# A nanobody against a Roadblock/LAMTOR2 domain protein

The target, a Roadblock/LAMTOR2 domain-containing protein: MSTALDLITRVRGVRGAMLVSADDGIVIAEQLMEGIKGGAVAALAASLAGRLRRAMEAAGTGTSVFWHLQAEQGALLVVPDGNSSVAGGGGILVVAVAEPDVNIGLVRLELLRVAETVV

The starting nanobody (VHH): QVQLVESGGGLVQAGDSLRLSCAASGRRVTVDSVGWFRQAPGKERERVASIILLVNKKDYADSVKGRFTISRDNAKRTLYLQMNTLKPEDTAVYYCAARAIDGTVYWGQGTQVTVSS

Computed backbone of the complex, before any changes:
């Protein structure tokens, strides 16, 4: 089977996609361009997801459903699977690494589609 | 790792309805399909209904089309099979299954459904 990650990586401007365990930052699956350090990205994404969950709870705004970090040379886009806000719950993060000018809306849609494969 | 547990089986009369549940617990895993299978005594296990998760495509065995409905609630980590208009031929042990991306298939232990005339 072609991986679900193909849906994400075929979007123009996406350099890579990953499935990451939210509670320990371990890479479950990846499709990355050369030079992207998947383990480091995964660990960072898991750490940020945890902090964002706590911040959103403190703000009373509800569960994070999508987040996007823009940098000079790229972007990081993440959809948690709806359950990755549970401490120690073992949720999955769907992660894209992309060019700074990527179509964010389109990437978000594909990340959401892939998130539906997590059980 | 991931564990699947079925519930909701029992003894019913022809024409009755039952709803089966399959609860997932343990570590979250990424799968390409989930489904219900059944095995009647002396017969091979057969697919009853399945969902290909990426495209949300549901498929049913001809013998249950129009009577059974597969669904899931991802927030509750639960797969359902609504079985309407049950027939004695539906008598079997029903199993839920999930097929991981790496090809591994996780099975529940099964729940007995018995339909009397």
């Amino acid at each position: 089977m072609s991986t679900a990650l193909d849906l994400i990586t075929r979007v123009r401007g996406v350099r890579g996609a990953m499935l990451v365990s939210a509670d320990d930052g371990i890479v479950i699956a990846e499709q990355l361009m050369e030079g992207i350090k998947g383990g480091a990205v995964a660990a960072l994404a898991a750490s940020l997801a945890g902090r964002l969950r706590r911040a959103m709870e403190a703000a009373g705004t509800g569960t994070s459903v999508f987040w996007h970090l823009q940098a000079e040379q790229g972007a990081l886009l993440v959809v948690p699977d709806g359950n990755s806000s549970v401490a120690g719950g073992g949720g999955i993060l769907v992660v894209a690494v992309a060019e700074p000018d990527v179509n964010i809306g389109l990437v978000r849609l594909e990340l959401l589609r892939v998130a539906e494969t997590v059980v | 790792q991931v564990q699947l547990v079925e519930s909701g089986g029992g003894l019913v009369q022809a024409g009755d309805s039952l709803r089966l549940s399959c609860a997932a617990s343990g570590r979250r895993v990424t799968v390409d399909s989930v489904g219900w299978f059944r095995q009647a005594p002396g017969k091979e296990r057969e697919r009853v209904a399945s969902i290909i998760l990426l495209v949300n495509k549901k498929d049913y065995a001809d013998s249950v089309k129009g009577r059974f409905t597969i669904s899931r609630d991802n927030a509750k980590r639960t797969l359902y099979l609504q079985m309407n208009t049950l027939k004695p031929e539906d008598t079997a042990v029903y199993y839920c299954a999930a097929r991981a991306i790496d090809g591994t298939v996780y099975w529940g232990q099964g729940t007995q459904v018995t339909v009397s005339s």

Residues are numbered sequentially along each chain, without an antibody numbering scheme. All structures here are computed, and every verdict on binding rests on a prediction rather than a measurement.

The site centres on the target's C-terminus, where a helix ends in a short tail. In the binder's CDR1 loop, Arg28 forms a salt bridge with target Asp81 and Thr30 rests on target Leu19 and Thr117, while Val29 and Val31 make backbone hydrogen bonds to target Val119 and Thr117, respectively. From CDR2, Leu53 and Leu54 meet target Thr117, with Leu54 also reaching Ala4 and Leu7 in the N-terminal helix. Framework Arg72 pairs with target Glu116.

Each candidate is built on, and compared with, the best design so far, called the working design. Edited positions always belong to the binder.

## p.Arg27Phe + p.Thr30Leu + p.Asp32Asn

This candidate is predicted to diminish binding. Arg27 only grazes the target and Asp32 makes no lasting contact, so Thr30 is the one established contact altered. The variant has no reliable placement, leaving the cause open, and the starting design stays.

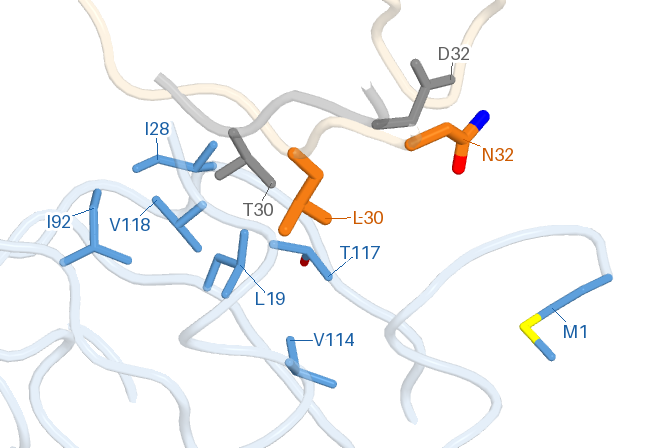
p.Thr30Leu and p.Asp32Asn are shown with target Leu19, Ile92 and Thr117, with old side chains gray, new ones orange and target residues blue. Only one of the repeated predictions is pictured each time, with dashes for its possible hydrogen bonds; a bond that most other predictions lack is treated as absent in the text.

## p.Arg28Lys + p.Val29Ile + p.Thr30Trp

The result is a predicted gain. Lys28 keeps the salt bridge to target Asp81, and Ile29 keeps the backbone bond to Val119. Trp30 covers more than threonine does, adding target Ser2, Ala4, Leu5 and Ala29, and it hydrogen-bonds to Thr117. A broad ring with a polar NH plausibly suits this largely nonpolar patch, though the three edits share the credit. All enter the working design.

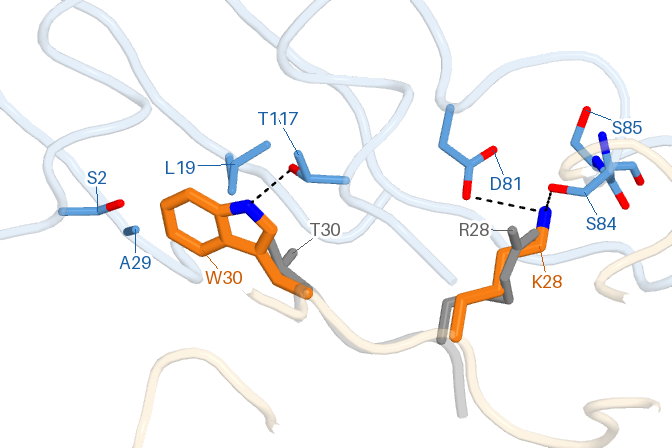
p.Arg28Lys and p.Thr30Trp appear with target Leu19, Ala29, Asp81 and Thr117.

## p.Lys28Tyr + p.Ile29Tyr + p.Leu54Met

A large predicted loss follows, and no dependable complex emerges. Tyrosine cannot reproduce Lys28's salt bridge to target Asp81, and neighbouring rings may crowd the backbone pairing with Val119. The concurrent change in CDR2 further obscures the cause.

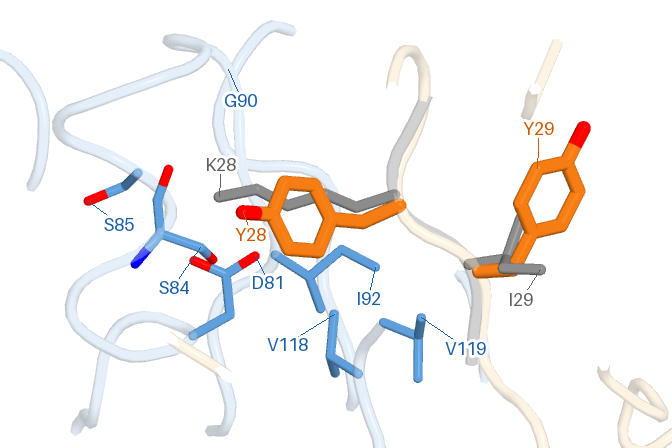
p.Lys28Tyr and p.Ile29Tyr are laid onto the earlier design's pose, with target Asp81, Ile92 and Val119.

## p.Arg27His + p.Ile29Tyr + p.Leu54Pro

These edits are predicted to diminish binding sharply. Arg27 has no stable contact to lose, but Ile29 and Leu54 both engage the target. Proline shortens the side chain facing target Ala4 and Leu7 and constrains the backbone, a possible explanation that the uncertain pose cannot confirm.

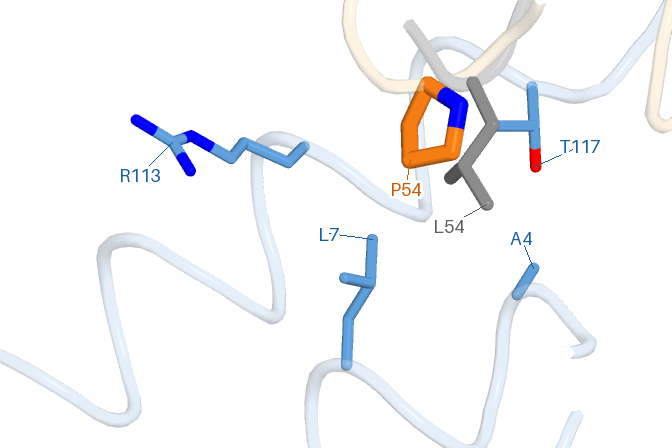
p.Leu54Pro is shown with target Ala4, Leu7, Arg113 and Thr117.

## p.Arg27Trp + p.Trp30Ile + p.Leu54Met

The combination brings a steep predicted loss and cannot be placed with confidence. Isoleucine lacks both the breadth of Trp30 and its donor for target Thr117. A tryptophan at position 27 evidently does not offset the accompanying changes.

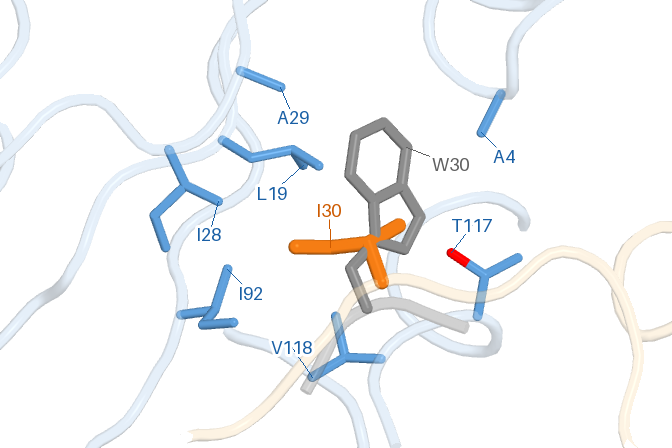
p.Trp30Ile appears with target Leu19, Ala29, Ile92 and Thr117.

## p.Leu53Phe + p.Leu54Tyr + p.Ile101Leu

Here the predicted loss is large. The CDR2 leucines both lie against target Thr117, whereas Ile101 in CDR3 merely brushes Ser2. Aromatic rings may fit poorly against the helices, although the variant yields no trustworthy arrangement to inspect.

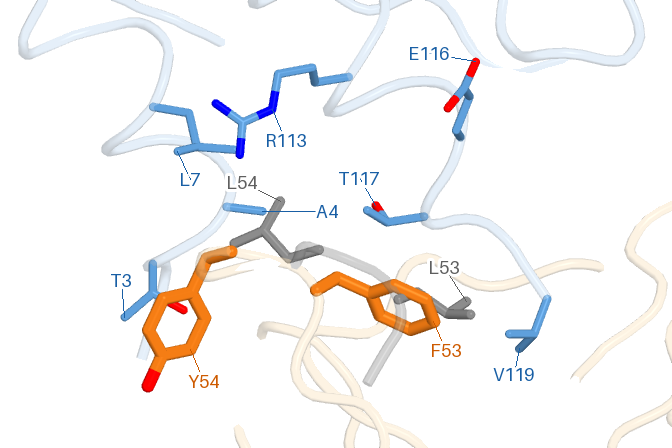
p.Leu54Tyr and p.Leu53Phe are drawn with target Ala4, Leu7, Glu116 and Thr117.

## p.Lys28Thr + p.Ile29Tyr + p.Leu53Gln

This set is predicted to diminish binding greatly, and its position on the target is unresolved. It removes the charge facing target Asp81 and puts a polar amide where Leu53 meets Thr117. Tyr29 recurs, but always with other edits, so it remains only a suspect.

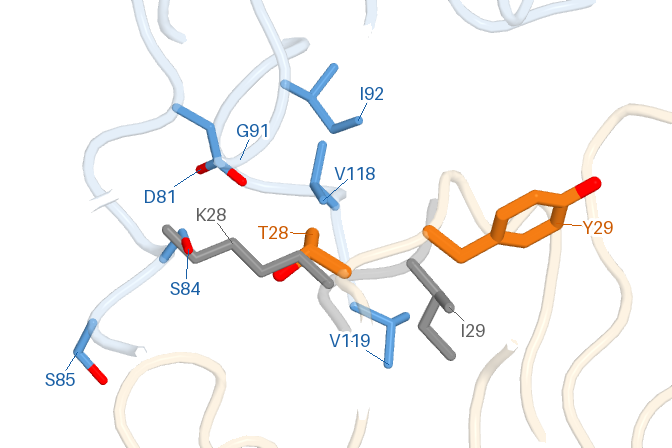
p.Lys28Thr and p.Ile29Tyr are shown with target Asp81, Ile92 and Val119.

## p.Lys28Ser

This edit is predicted to boost binding greatly. The salt bridge gives way to hydrogen bonds with target Asp81 and Asn83, a backbone bond with Gly90, and packing against Gly91 and Ile92. Binder Gly26 now bonds to Asn83 and Arg27 settles against Gly90, although Trp30 leaves target Ala4 and Leu5. The small hydroxyl side chain seems to let CDR1 nestle against the target's glycine-rich loop. Ser28 is carried forward.

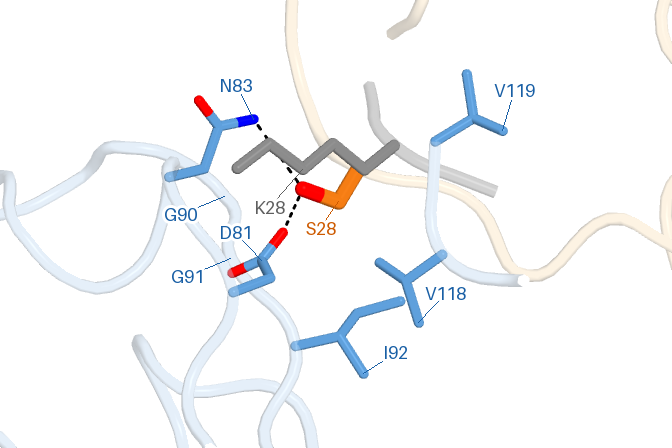
p.Lys28Ser appears with target Asp81, Asn83, Gly90 and Ile92.

## p.Arg99Asn + p.Ile101Val + p.Val105Thr

Together these give a predicted gain. None of the three CDR3 positions holds a persistent target contact before or after, so the contacts do not explain the result. All three join the working design.

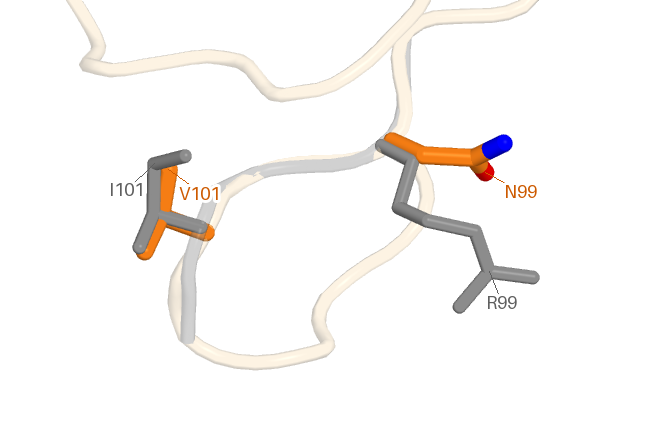
p.Ile101Val and p.Arg99Asn are shown, with no target residue close enough to draw.

## p.Trp30Phe

The substitution causes a large predicted loss. Phenylalanine still meets target Leu19 and Thr117 and adds Ile92 and Val118, but it loses Ala29 and the hydrogen bond to Thr117. Binder Gly26 and Arg27 also release target Asn83 and Gly90, finding only partial replacement in new contacts elsewhere. Aromatic character alone appears insufficient: tryptophan's size, its NH, or both probably help position the loop.

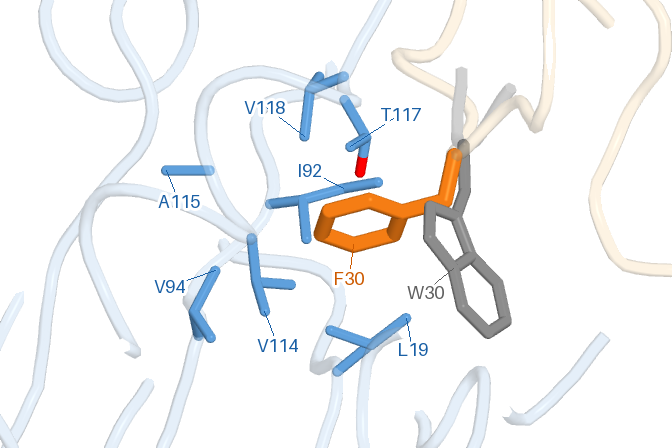
p.Trp30Phe is drawn with target Leu19, Ile92, Thr117 and Val118.

## p.Ser28Phe

Phenylalanine here is predicted to diminish binding substantially. It spreads over the target's loop and tail, reaching Val118 and Val119, but forfeits serine's hydrogen bonds to Asp81, Asn83 and Gly90. The neighbouring contacts of binder Gly26 and Arg27 disappear too. Wider packing apparently cannot replace this polar network.

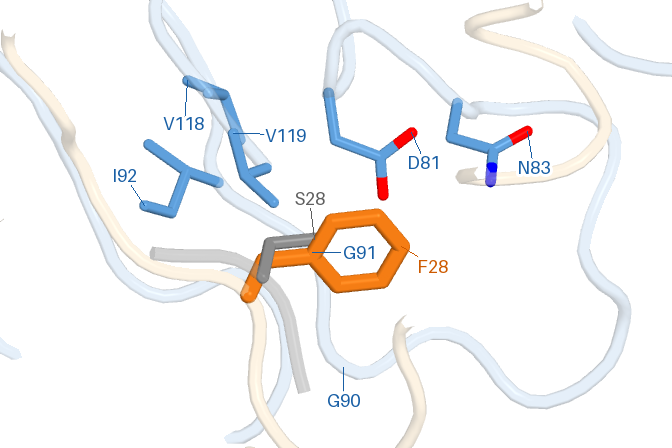
p.Ser28Phe is shown with target Asp81, Asn83, Gly90 and Val119.

## p.Ser28Asn

The outcome is a heavy predicted loss. Asparagine can hydrogen-bond, but it engages the backbone of target Val119 and abandons Asp81, Asn83 and Gly90. Binder Gly26 and Arg27 lose their grip as well. This suggests that the reach and geometry of the polar group matter, beyond polarity itself.

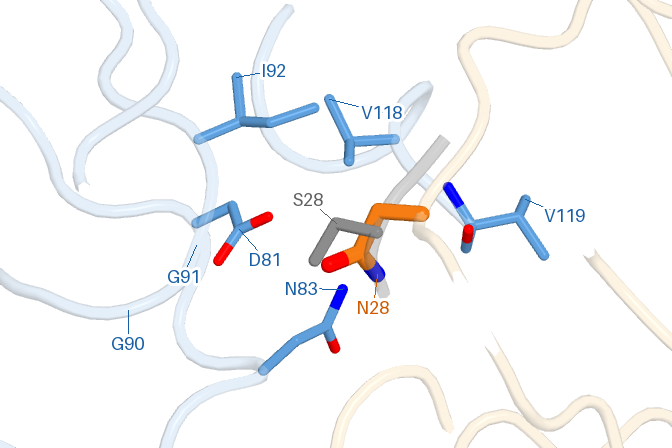
p.Ser28Asn appears with target Asp81, Asn83, Val118 and Val119.

## p.Ile29Val + p.Leu54Ala + p.Asp102Ser

This candidate registers a predicted loss. Val29 preserves the backbone bond to target Val119, and position 102 stays clear of the interface. Ala54 gives up leucine's packing on target Ala4 and Leu7 and only skims Arg113 and Thr117, while framework Asn74 loses its bond to Val118. The truncated side chain is a likely contributor, though it is not isolated.

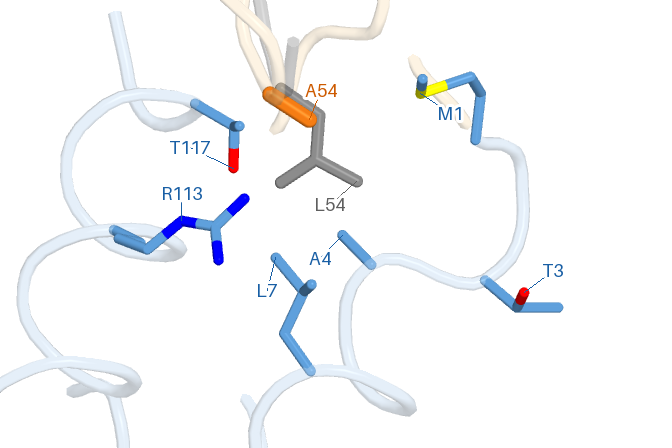
p.Leu54Ala is shown with target Ala4, Leu7, Arg113 and Thr117.

## p.Arg27Asn + p.Ser28Ala + p.Ile29Val

The edits are predicted to diminish binding markedly. Asn27 still touches target Gly90, and positions 28 and 29 retain their backbone bonds. Ala28, however, has no hydroxyl for target Asp81 and Asn83, and binder Gly26 also loses Asn83. Smallness alone seems inadequate at position 28, although the other edits may contribute.

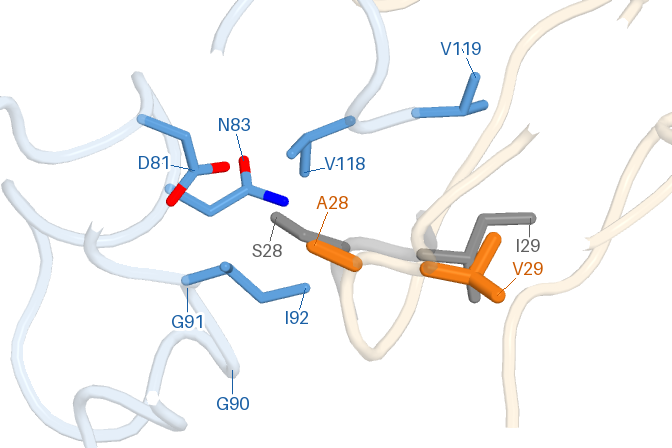
p.Ser28Ala and p.Ile29Val are drawn with target Asp81, Asn83, Gly90 and Val119.

## p.Ser28Lys + p.Ile29Val + p.Lys58Leu

A large predicted loss results. Lys28 restores the salt bridge to target Asp81 and keeps the backbone bond to Gly90, but serine's side-chain hydrogen bonds are gone. Binder Gly26, Asn74 and Arg77 lose their bonds to target Asn83, Val118 and Val119, respectively. Val29 holds its backbone pairing and position 58 makes no regular contact. The result agrees with the earlier preference for serine over lysine.

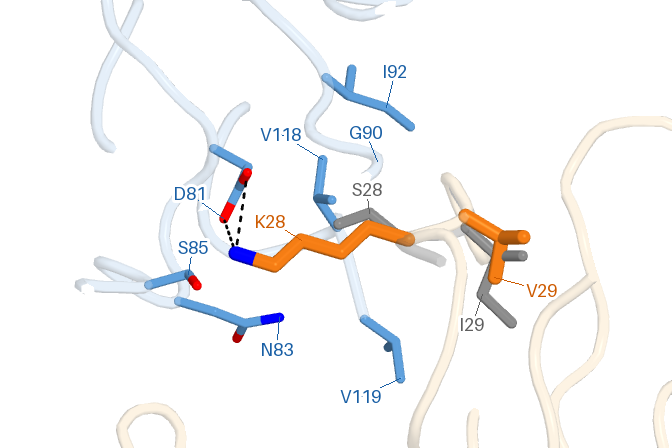
p.Ser28Lys and p.Ile29Val appear with target Asp81, Asn83, Gly90 and Val119.

## p.Trp30Gln + p.Val31Asp + p.Leu54Met

This trio produces a severe predicted loss, with no credible bound arrangement. All three original residues contact target Thr117. Glutamine removes the broad ring, and aspartate puts a charge where Val31 lies against nonpolar target Val119; either could be costly.

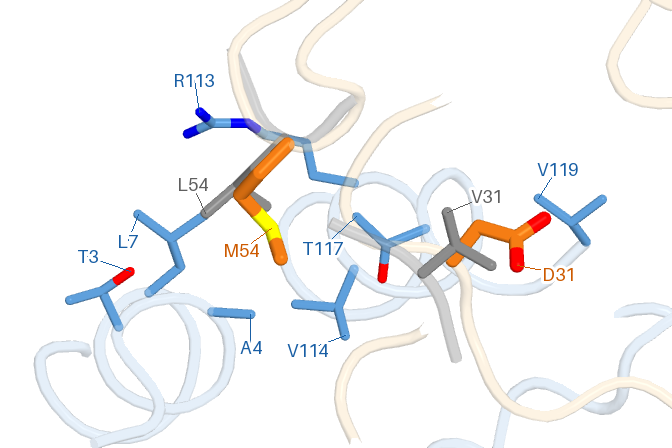
p.Leu54Met and p.Val31Asp are laid onto the earlier design's pose, with target Leu7, Thr117 and Val119.

## p.Gly26Asn + p.Arg27Met + p.Ser28Thr

These changes are predicted to diminish binding steeply. They replace the whole stretch that holds target Asp81, Asn83 and Gly90. Threonine keeps a hydroxyl but adds a branch, and asparagine restricts the backbone more than glycine does. With the pose uncertain, neither explanation is established.

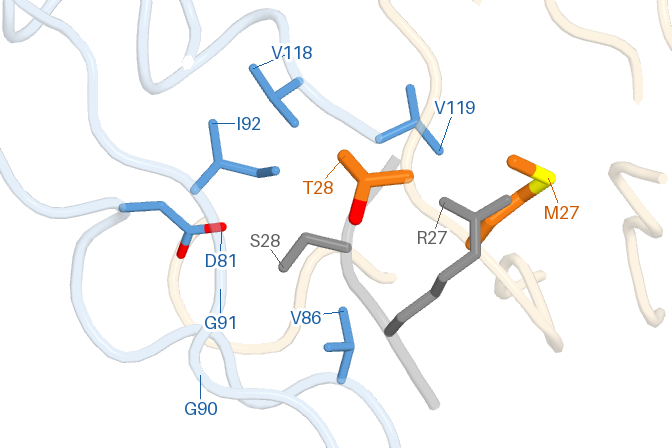
p.Ser28Thr and p.Arg27Met are shown with target Asp81, Gly90 and Ile92.

## p.Ile29Met + p.Val31Phe + p.Leu54Ile

The predicted loss is large, and no convincing complex forms. Every replacement is hydrophobic, but each changes shape. Ile29 and Val31 pair with the target's backbone at Val119 and Thr117, and their beta-branched side chains may help maintain that extended conformation. The edit at position 54 could also be responsible.

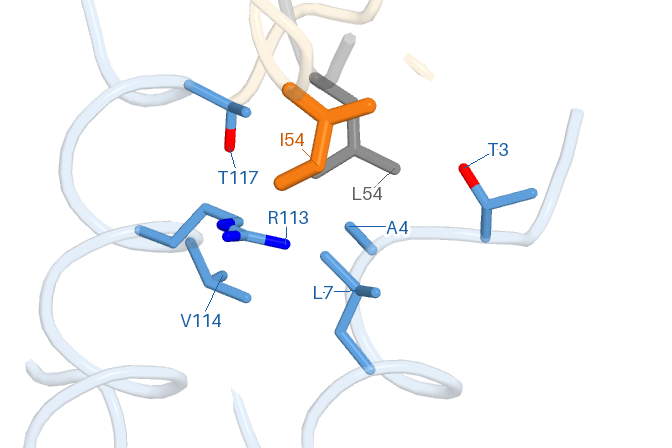
p.Leu54Ile is drawn with target Ala4, Leu7 and Thr117.

## p.Leu54Val

Valine is predicted to diminish binding considerably. It retains target Ala4 but loses Leu7 and Thr117, and binder Asn74 releases Val118. Leucine's reach appears to help bridge the target's terminal helices. Length is probably only part of the matter, since the candidate with the still smaller alanine, albeit alongside other edits, suffers less.

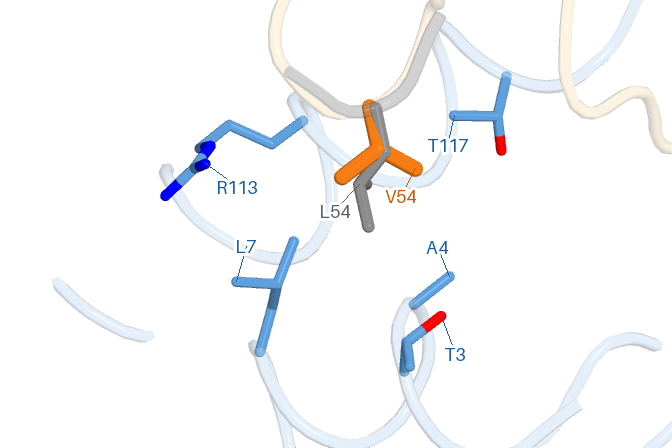
p.Leu54Val appears with target Ala4, Leu7 and Thr117.

## The resulting design

The best design carries p.Arg28Ser + p.Val29Ile + p.Thr30Trp + p.Arg99Asn + p.Ile101Val + p.Val105Thr. It has a confidently modelled interface and a large predicted gain over the start.

Its sequence: QVQLVESGGGLVQAGDSLRLSCAASGRSIWVDSVGWFRQAPGKERERVASIILLVNKKDYADSVKGRFTISRDNAKRTLYLQMNTLKPEDTAVYYCAANAVDGTTYWGQGTQVTVSS

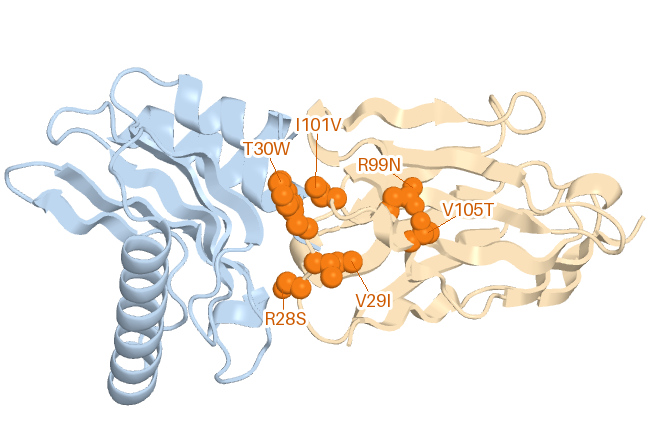
The whole final complex shows the target in pale blue, the binder in pale orange, and side chains that differ from the start as orange spheres.

## What this target wants from a binder

The predictions favor an interface carried by CDR1. Binder position 28 does best with serine, whose short hydroxyl side chain bonds to target Asp81 and Asn83 while Gly26 and Arg27 lie along the same loop. Position 30 favors tryptophan, which covers target Leu19 and Ala29 and bonds to Thr117. Ile29 and Val31 supply backbone pairing with the target's C-terminus, though their side-chain preferences are not isolated.

In CDR2, the predictions favor keeping leucine at position 54, between the target's helices, with Leu53 beside it on Thr117. Framework Arg72, Asn74 and Arg77 add polar bonds to target Glu116, Val118 and Val119. The CDR3 edits are favored as a group, for reasons the contacts do not reveal.

The predictions argue against longer or bulkier side chains at position 28, even ones offering a salt bridge, and against seemingly conservative swaps such as phenylalanine at 30 or valine at 54. Tyrosine at 29, charge at 31 and aromatic rings at 53 and 54 also warrant caution, on the weaker evidence of combined edits.